Student: The target is an HPt domain-containing protein from Sphingomonadales, possibly just one domain of it: MRDEKDGMLVVRAELSDRLDSLQRAMARAQVRDFSQRIAAIRTMAAAYGMIPVVCLCDAFDRAVRAQPRGCPAGLYFERLRDAIGCQAQGEEASEALLASISIRLRA

The starting design is a 78-residue minibinder: MSREEQKRVLKEEVEYHVRRGRYGDAIDALEAEINATLRDDEDVQKILKAAKRAHARGDDARYVQILIALALEIILVS

Predicted starting complex, target first:
């Protein structure tokens, strides 16, 4: 159990680092490969069963594809950080995090 | 009392409960407001349900706190 906790801390730190790097690059308009970078984060999250992260990555990729210039990327980054930082890994957490984005988009 | 003042009072109440670790009390306050003003919003109900179930299960405090913050944010922007 302790070794699994330590391993998950490393995974969460790596995901956070990748997410922060992507957000910094987007803020500087230096991202040419967004789908590839979000897919890499998704793949790592999927390998460790982090379902809320997977779901948010899919939603974020869809949102950028639908509105490349108009996507409110900050919302997706906020929710991804929440998902990476919490221990909930199931469908209920995924639905709650996605619901918060849906509400914010229509506000 | 104005709607904006009502929201401010609720925010202060919820944040007070959270600072004291009284997550159930925070959720109860949010539930009362949601059911009074946002009852038919399926997305808000999903967040409220998740918060109630997470707290009842004794889930990680960070997760419960995130759900409380999400619900409060929605009320404040509504």
């Amino acid at each position: 159990m302790r070794d699994e906790k330590d391993g998950m801390l490393v995974v969460r730190a790596e995901l956070s680092d990748r997410l922060d790097s992507l957000q910094r690059a987007m803020a500087r308009a230096q991202v040419r490969d967004f789908s590839q970078r979000i897919a890499a984060i998704r793949t790592m999250a999927a390998a460790y069963g982090m379902i809320p992260v997977v779901c948010l990555c899919d939603a974020f990729d869809r949102a950028v594809r639908a509105q490349p210039r108009g996507c409110p990327a900050g919302l997706y980054f906020e929710r991804l950080r929440d998902a990476i930082g919490c221990q909930a890994q199931g469908e209920e957490a995924s639905e709650a995090l996605l619901a918060s984005i849906s509400i914010r988009l229509r506000a | 009392m104005s709607r904006e003042e009502q929201k401010r009072v609720l925010k202060e109440e919820v944040e007070y409960h959270v600072r004291r670790g009284r997550y159930g009390d925070a959720i109860d306050a949010l539930e009362a407001e949601i059911n009074a003003t946002l009852r038919d919003d399926e997305d808000v109900q999903k967040i409220l349900k998740a918060a109630k179930r997470a707290h009842a299960r004794g889930d990680d405090a960070r997760y419960v706190q995130i759900l409380i913050a999400l619900a409060l944010e929605i009320i404040l922007v509504s």

Where do they meet?

Tutor: Binder helices 3 and 4 lie against a mostly helical site that includes the target's Cys86–Ala88 loop and charged Glu92, Arg104 and Arg106. Below, residues numbered 78 or higher are the target's, and the rest are the binder's. All structures and outcomes are computed predictions, not measurements.

Student: Is R53Y/D60T/Y63F expected to increase affinity?

Tutor: No; a large decrease is expected, so the start remains our reference. Tyr53 touches target Glu92 without arginine's salt bridge, Thr60 loses Gln87, and binder Arg62 loses its hydrogen bond to the Gly85 backbone. Phe63 keeps tyrosine's contacts. No single mutation can be blamed.

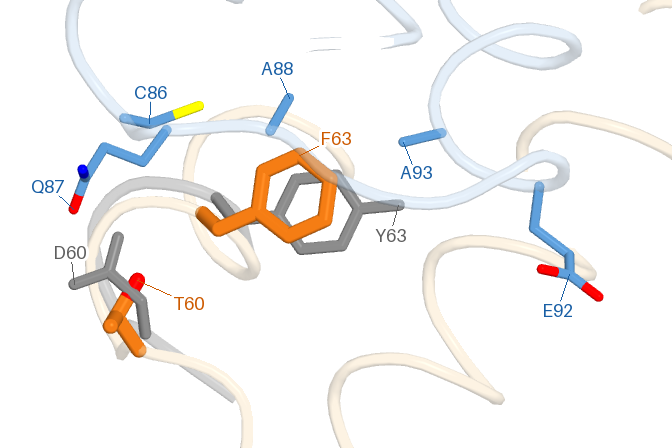
Y63F and D60T near target Cys86, Gln87 and Ala88, with old side chains gray, new ones orange and target residues blue. The close-ups each come from a single predicted structure, whose polar contacts are dashed; a bond that most other predictions lack is treated as absent in the text.

Student: What happens to binding in the D43S variant?

Tutor: It likely drops sharply. Asp43, on helix 3, rests against target Ala99 and Ile103 and pairs with Arg106. With the smaller, neutral serine, the binder cannot be reliably placed.

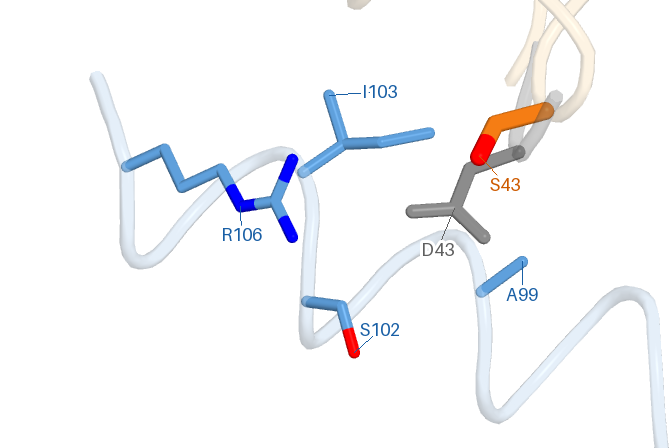
D43S beside target Ala99, Ile103 and Arg106.

Student: Should A50N bind worse than the reference?

Tutor: Yes, far worse in the prediction, with no dependable bound arrangement. Ala50 sits against target Glu92, where a larger, polar asparagine may not fit.

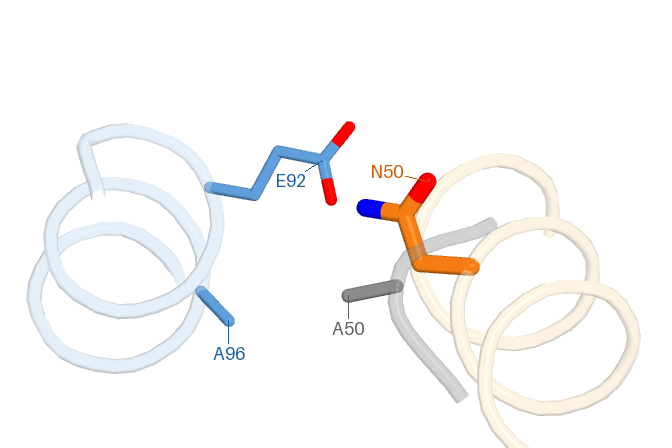
A50N with target Glu92 and Ala96.

Student: Where does Y63R stand relative to the reference?

Tutor: Far behind, as modelled. Tyr63, on helix 4, covers target Cys86, Ala88 and Ala93. Arginine leaves the binding geometry uncertain, perhaps because this largely nonpolar patch suits a ring better than a charge.

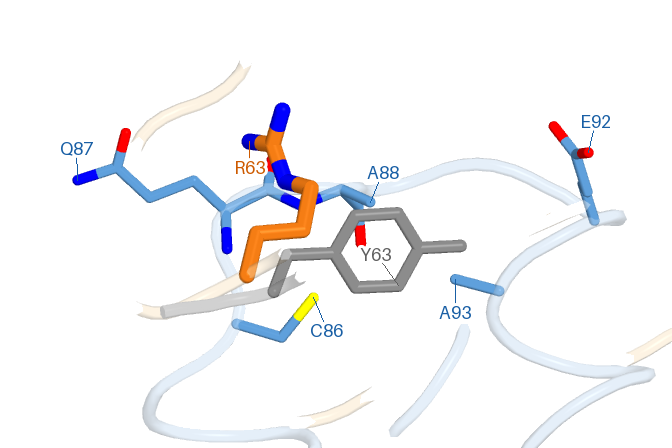
Y63R among target Cys86, Ala88 and Ala93.

Student: Would R53H make a stronger or weaker binder?

Tutor: Stronger, by prediction, and it becomes the reference. His53 still lies against target Glu92, trading the salt bridge for a hydrogen bond that a compact ring may make with less loss of flexibility. Binder Lys46 also gains Ala99, while Arg62 stops resting on Gly85.

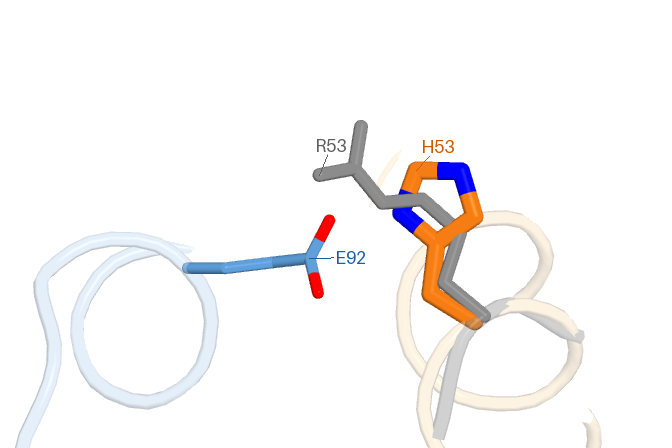
R53H next to target Glu92.

Student: Tighter or looser binding after H53W?

Tutor: Much looser is the expectation. Tryptophan loses the hydrogen bond and only grazes target Glu92, probably being too bulky to settle there. Gains elsewhere, including a hydrogen bond from binder Asp60 to the Gln87 backbone, do not compensate.

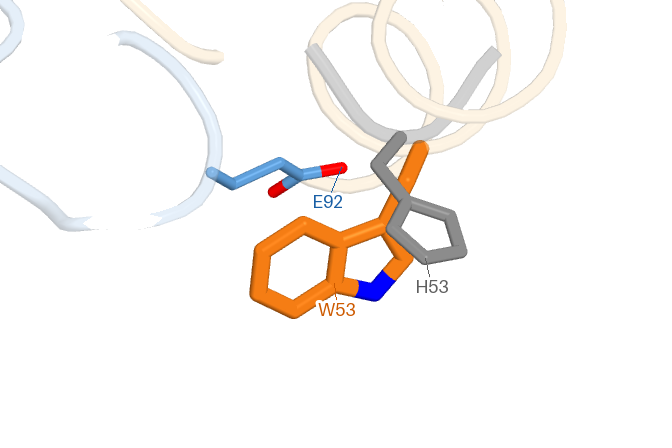
H53W next to target Glu92.

Student: Is I47K expected to raise affinity?

Tutor: No; a steep fall is expected, and the binder's placement becomes unreliable. Ile47 lies across target Ala96, Ala99 and Ser100, where lysine would presumably bury a charge without a partner.

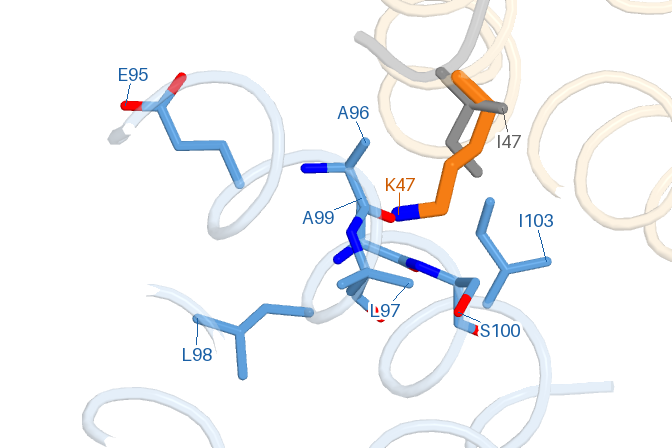
I47K laid onto the earlier design's pose, near target Ala96, Ala99 and Ser100.

Student: What does D43S do to binding now that His53 is present?

Tutor: It likely falls a long way again. Ser43 keeps target Ile103 but loses Ala99 and the Arg106 salt bridge. Binder Lys46 also leaves Ala99, although Val77 gains Ala107. Lost packing, lost charge or both could be responsible.

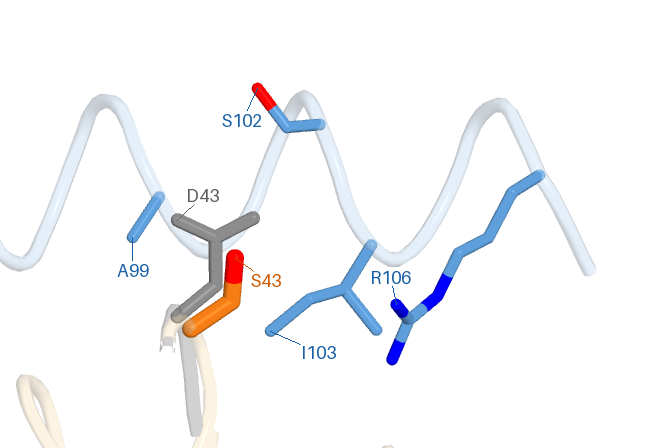
D43S with target Ala99, Ser102, Ile103 and Arg106.

Student: Should D60E bind worse than the reference?

Tutor: No, it is predicted to bind better, and it is carried forward. In the reference, the binder's loop residue Asp60 only brushes target Gln87. Glutamate's extra carbon apparently supplies the reach to lie against Cys86 and Gln87 and hydrogen-bond to the Gln87 backbone.

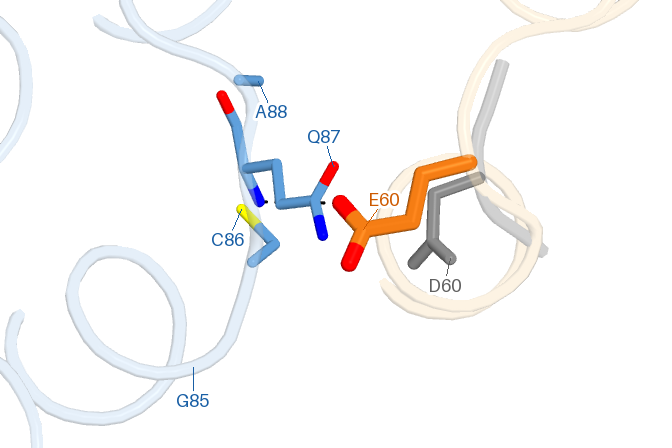
D60E beside target Cys86 and Gln87.

Student: Where does E42P/E73D/I74A stand?

Tutor: Ahead in predicted binding, so it becomes the reference. Pro42, like the glutamate before it, makes no lasting target contact. Asp73 keeps the Arg104 salt bridge, gives up packing there, and avoids the like charge of target Glu78. Ala74 still touches Ile103, and binder Val77 gains Arg104 and Ala107, while Arg62 leaves Cys86. Smaller side chains may let helix 4 settle closer, but the credit belongs to the set.

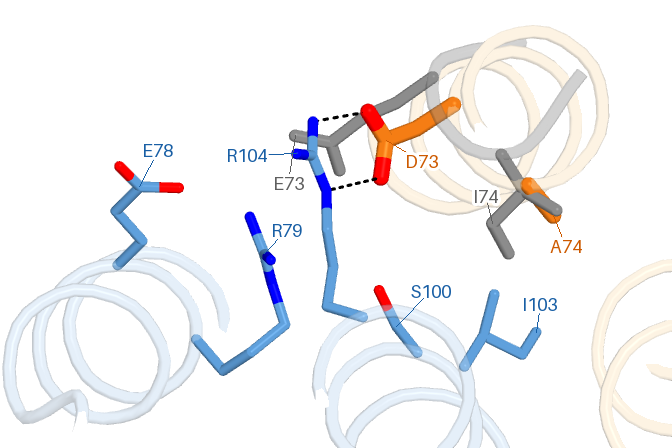
E73D and I74A near target Glu78, Ile103 and Arg104.

Student: Would you call E60V/Y63F/L70F stronger or weaker?

Tutor: Weaker, as computed. Val60 loses target Gln87, hydrogen bond included, and scarcely reaches Cys86. Phe63 keeps its neighbours, and Phe70 adds Asp82 to leucine's Arg79, Leu97 and Ser100. The lost loop contact is a plausible cause, though it is not isolated.

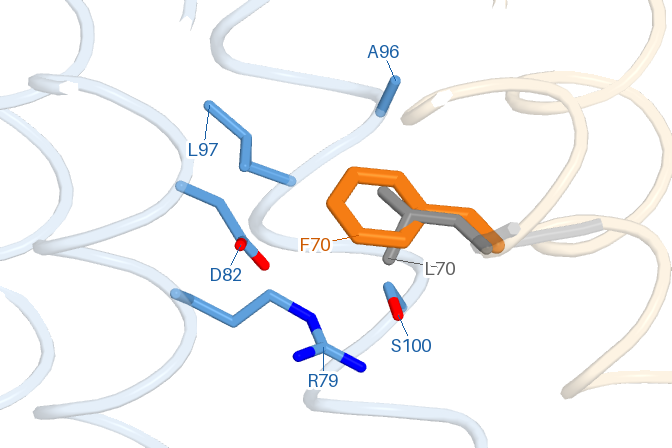
L70F among target Arg79, Asp82, Leu97 and Ser100.

Student: Tighter or looser after D41T/L70V/A74K?

Tutor: Far looser, the prediction suggests, with no trustworthy placement. Thr41 removes the charge that pairs with target Arg106, Val70 shortens a packing side chain, and Lys74 brings charge to where alanine meets nonpolar Ile103. Any of these could contribute.

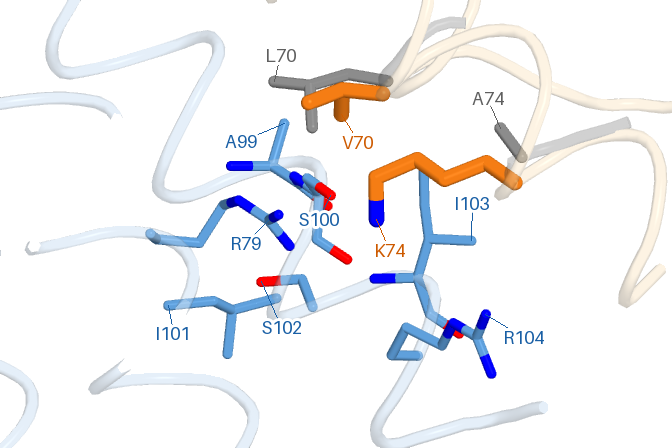
L70V and A74K laid onto the earlier design's pose, near target Arg79, Ser100 and Ile103.

Student: Is D73E expected to increase affinity?

Tutor: No; little change is expected, so Asp73 stays. Glutamate keeps the Arg104 salt bridge, adds packing there and pairs with Arg79, but approaches target Glu78 again. These effects may cancel, and the earlier gain seems not to depend on E73D.

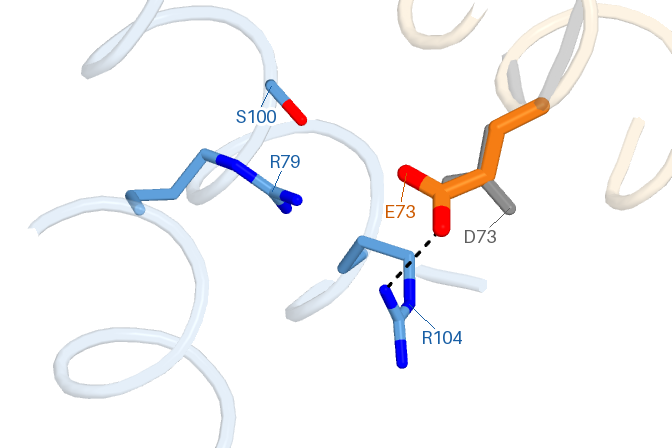
D73E with target Arg79, Ser100 and Arg104.

Student: What happens to binding with V64I?

Tutor: It likely stays put, and Val64 is kept. At this helix 4 position, neither side chain makes consistent contact with the target.

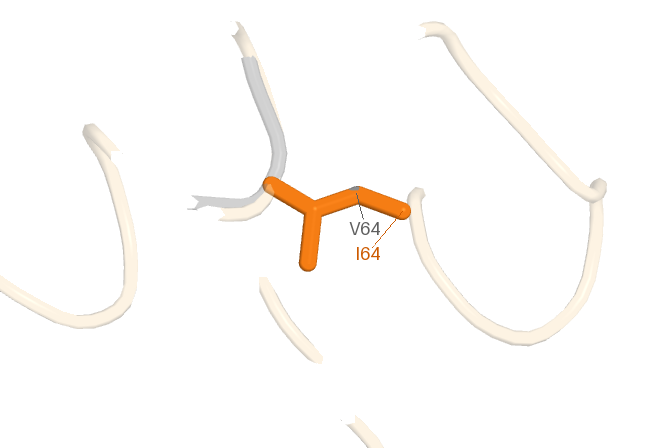
V64I, with no target residue close enough to draw.

Student: Should D43P bind worse than the reference?

Tutor: No, about the same is predicted, and Asp43 remains. Proline loses the Arg106 salt bridge but, unlike serine, holds both target Ala99 and Ile103, suggesting that packing matters more than charge here. Binder Lys46 shifts from Ala99 to Glu95, and Val77 leaves Ala107.

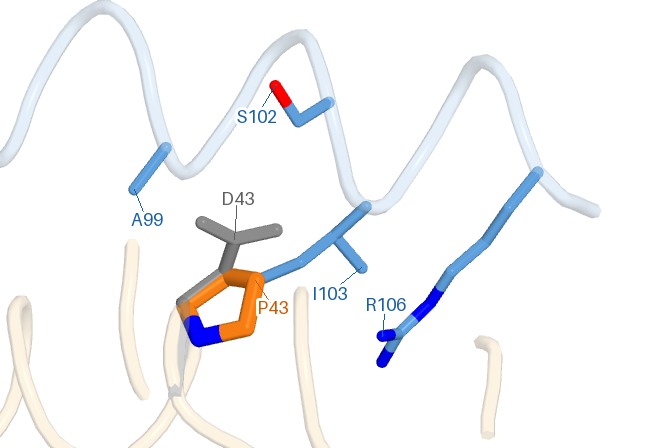
D43P beside target Ala99, Ile103 and Arg106.

Student: Where does D41L/K46R/E60L stand?

Tutor: Behind the reference, as modelled. Leu41 loses the Arg106 salt bridge, Arg46 meets target Glu95 instead of Ala99, and Leu60 touches Gln87 but cannot hydrogen-bond through its side chain. Binder Val44 and Leu70 also lose Ile103 and Leu97, respectively. The individual costs cannot be separated.

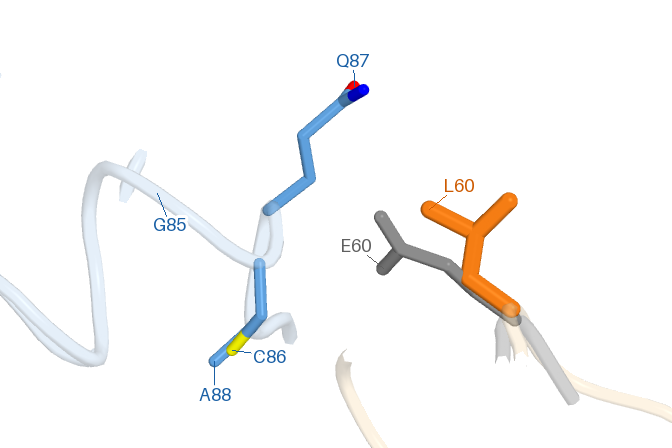
E60L near target Cys86 and Gln87.

Student: Would D43H/A50G/L70E be stronger or weaker?

Tutor: Much weaker, by prediction. His43 keeps its packing and adds target Ser102 but loses the Arg106 bridge, while Gly50 hardly meets Glu92 and may loosen its helix. Glu70 forms salt bridges with Arg79 and Arg104 but leaves Leu97. Binder Ile47, Glu60 and Ile66 lose some packing too, which the new charge pairs apparently cannot offset.

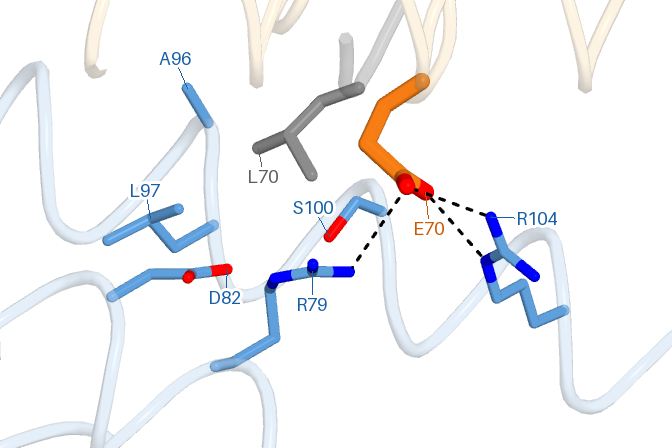
L70E among target Arg79, Leu97 and Arg104.

Student: Tighter or looser after L70M?

Tutor: Neither, really, in the prediction, so Leu70 stays. Methionine keeps target Arg79, Leu97 and Ser100 and adds Ala96. A similarly sized nonpolar side chain seems to serve equally well.

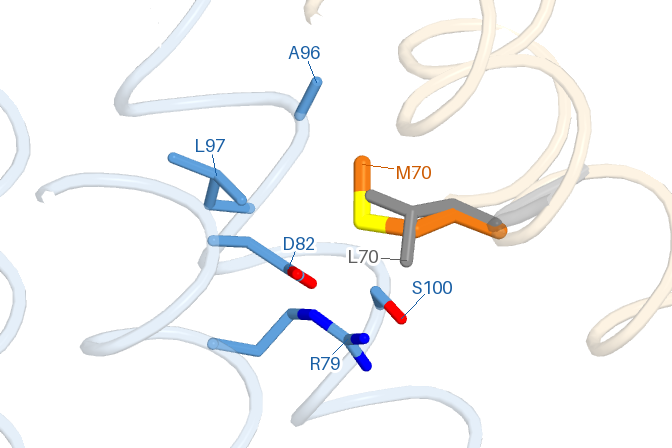
L70M among target Arg79, Ala96, Leu97 and Ser100.

Student: Which design ranks best overall?

Tutor: The one carrying E42P/R53H/D60E/E73D/I74A, with a confidently modelled interface and predicted binding far better than the start: MSREEQKRVLKEEVEYHVRRGRYGDAIDALEAEINATLRDDPDVQKILKAAKHAHARGDEARYVQILIALALDAILVS

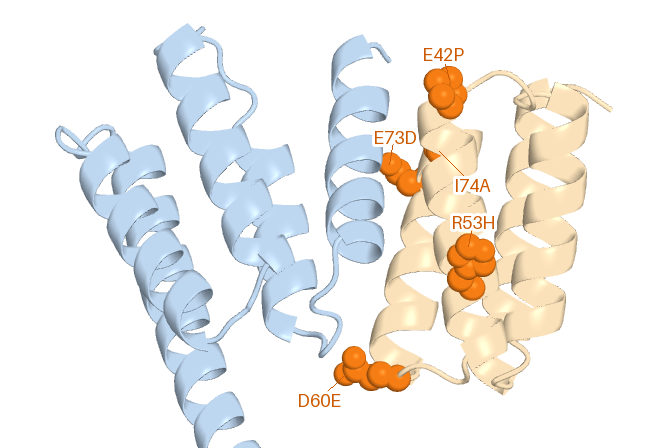
The whole final complex, target pale blue and binder pale orange, with side chains that differ from the start as orange spheres.

Student: What does this target want from a binder?

Tutor: The predictions favor a largely nonpolar centre: binder Ile47 over target Ala96, Ala99 and Ser100, a small Ala50 against Glu92, aromatic Tyr63 over Cys86, Ala88 and Ala93, and leucine or methionine at 70 against Leu97. Position 43 does well with aspartate or proline touching both Ala99 and Ile103.

Around that centre, they favor polar groups of suitable reach, with His53 hydrogen-bonding to target Glu92 and Glu60 to the Gln87 backbone. Either acidic residue at 73 can pair with Arg104, and alanine suffices at 74 in the combination kept. Binder Asp41 and Arg57 pair with Arg106 and Glu92, though neither is varied alone.

They disfavor positive charge at 47 or 63, serine at 43, asparagine at 50 and tryptophan at 53. Less certainly, because the evidence comes from combined mutations, they argue against giving up Glu60's hydrogen bond or trading central packing for extra salt bridges.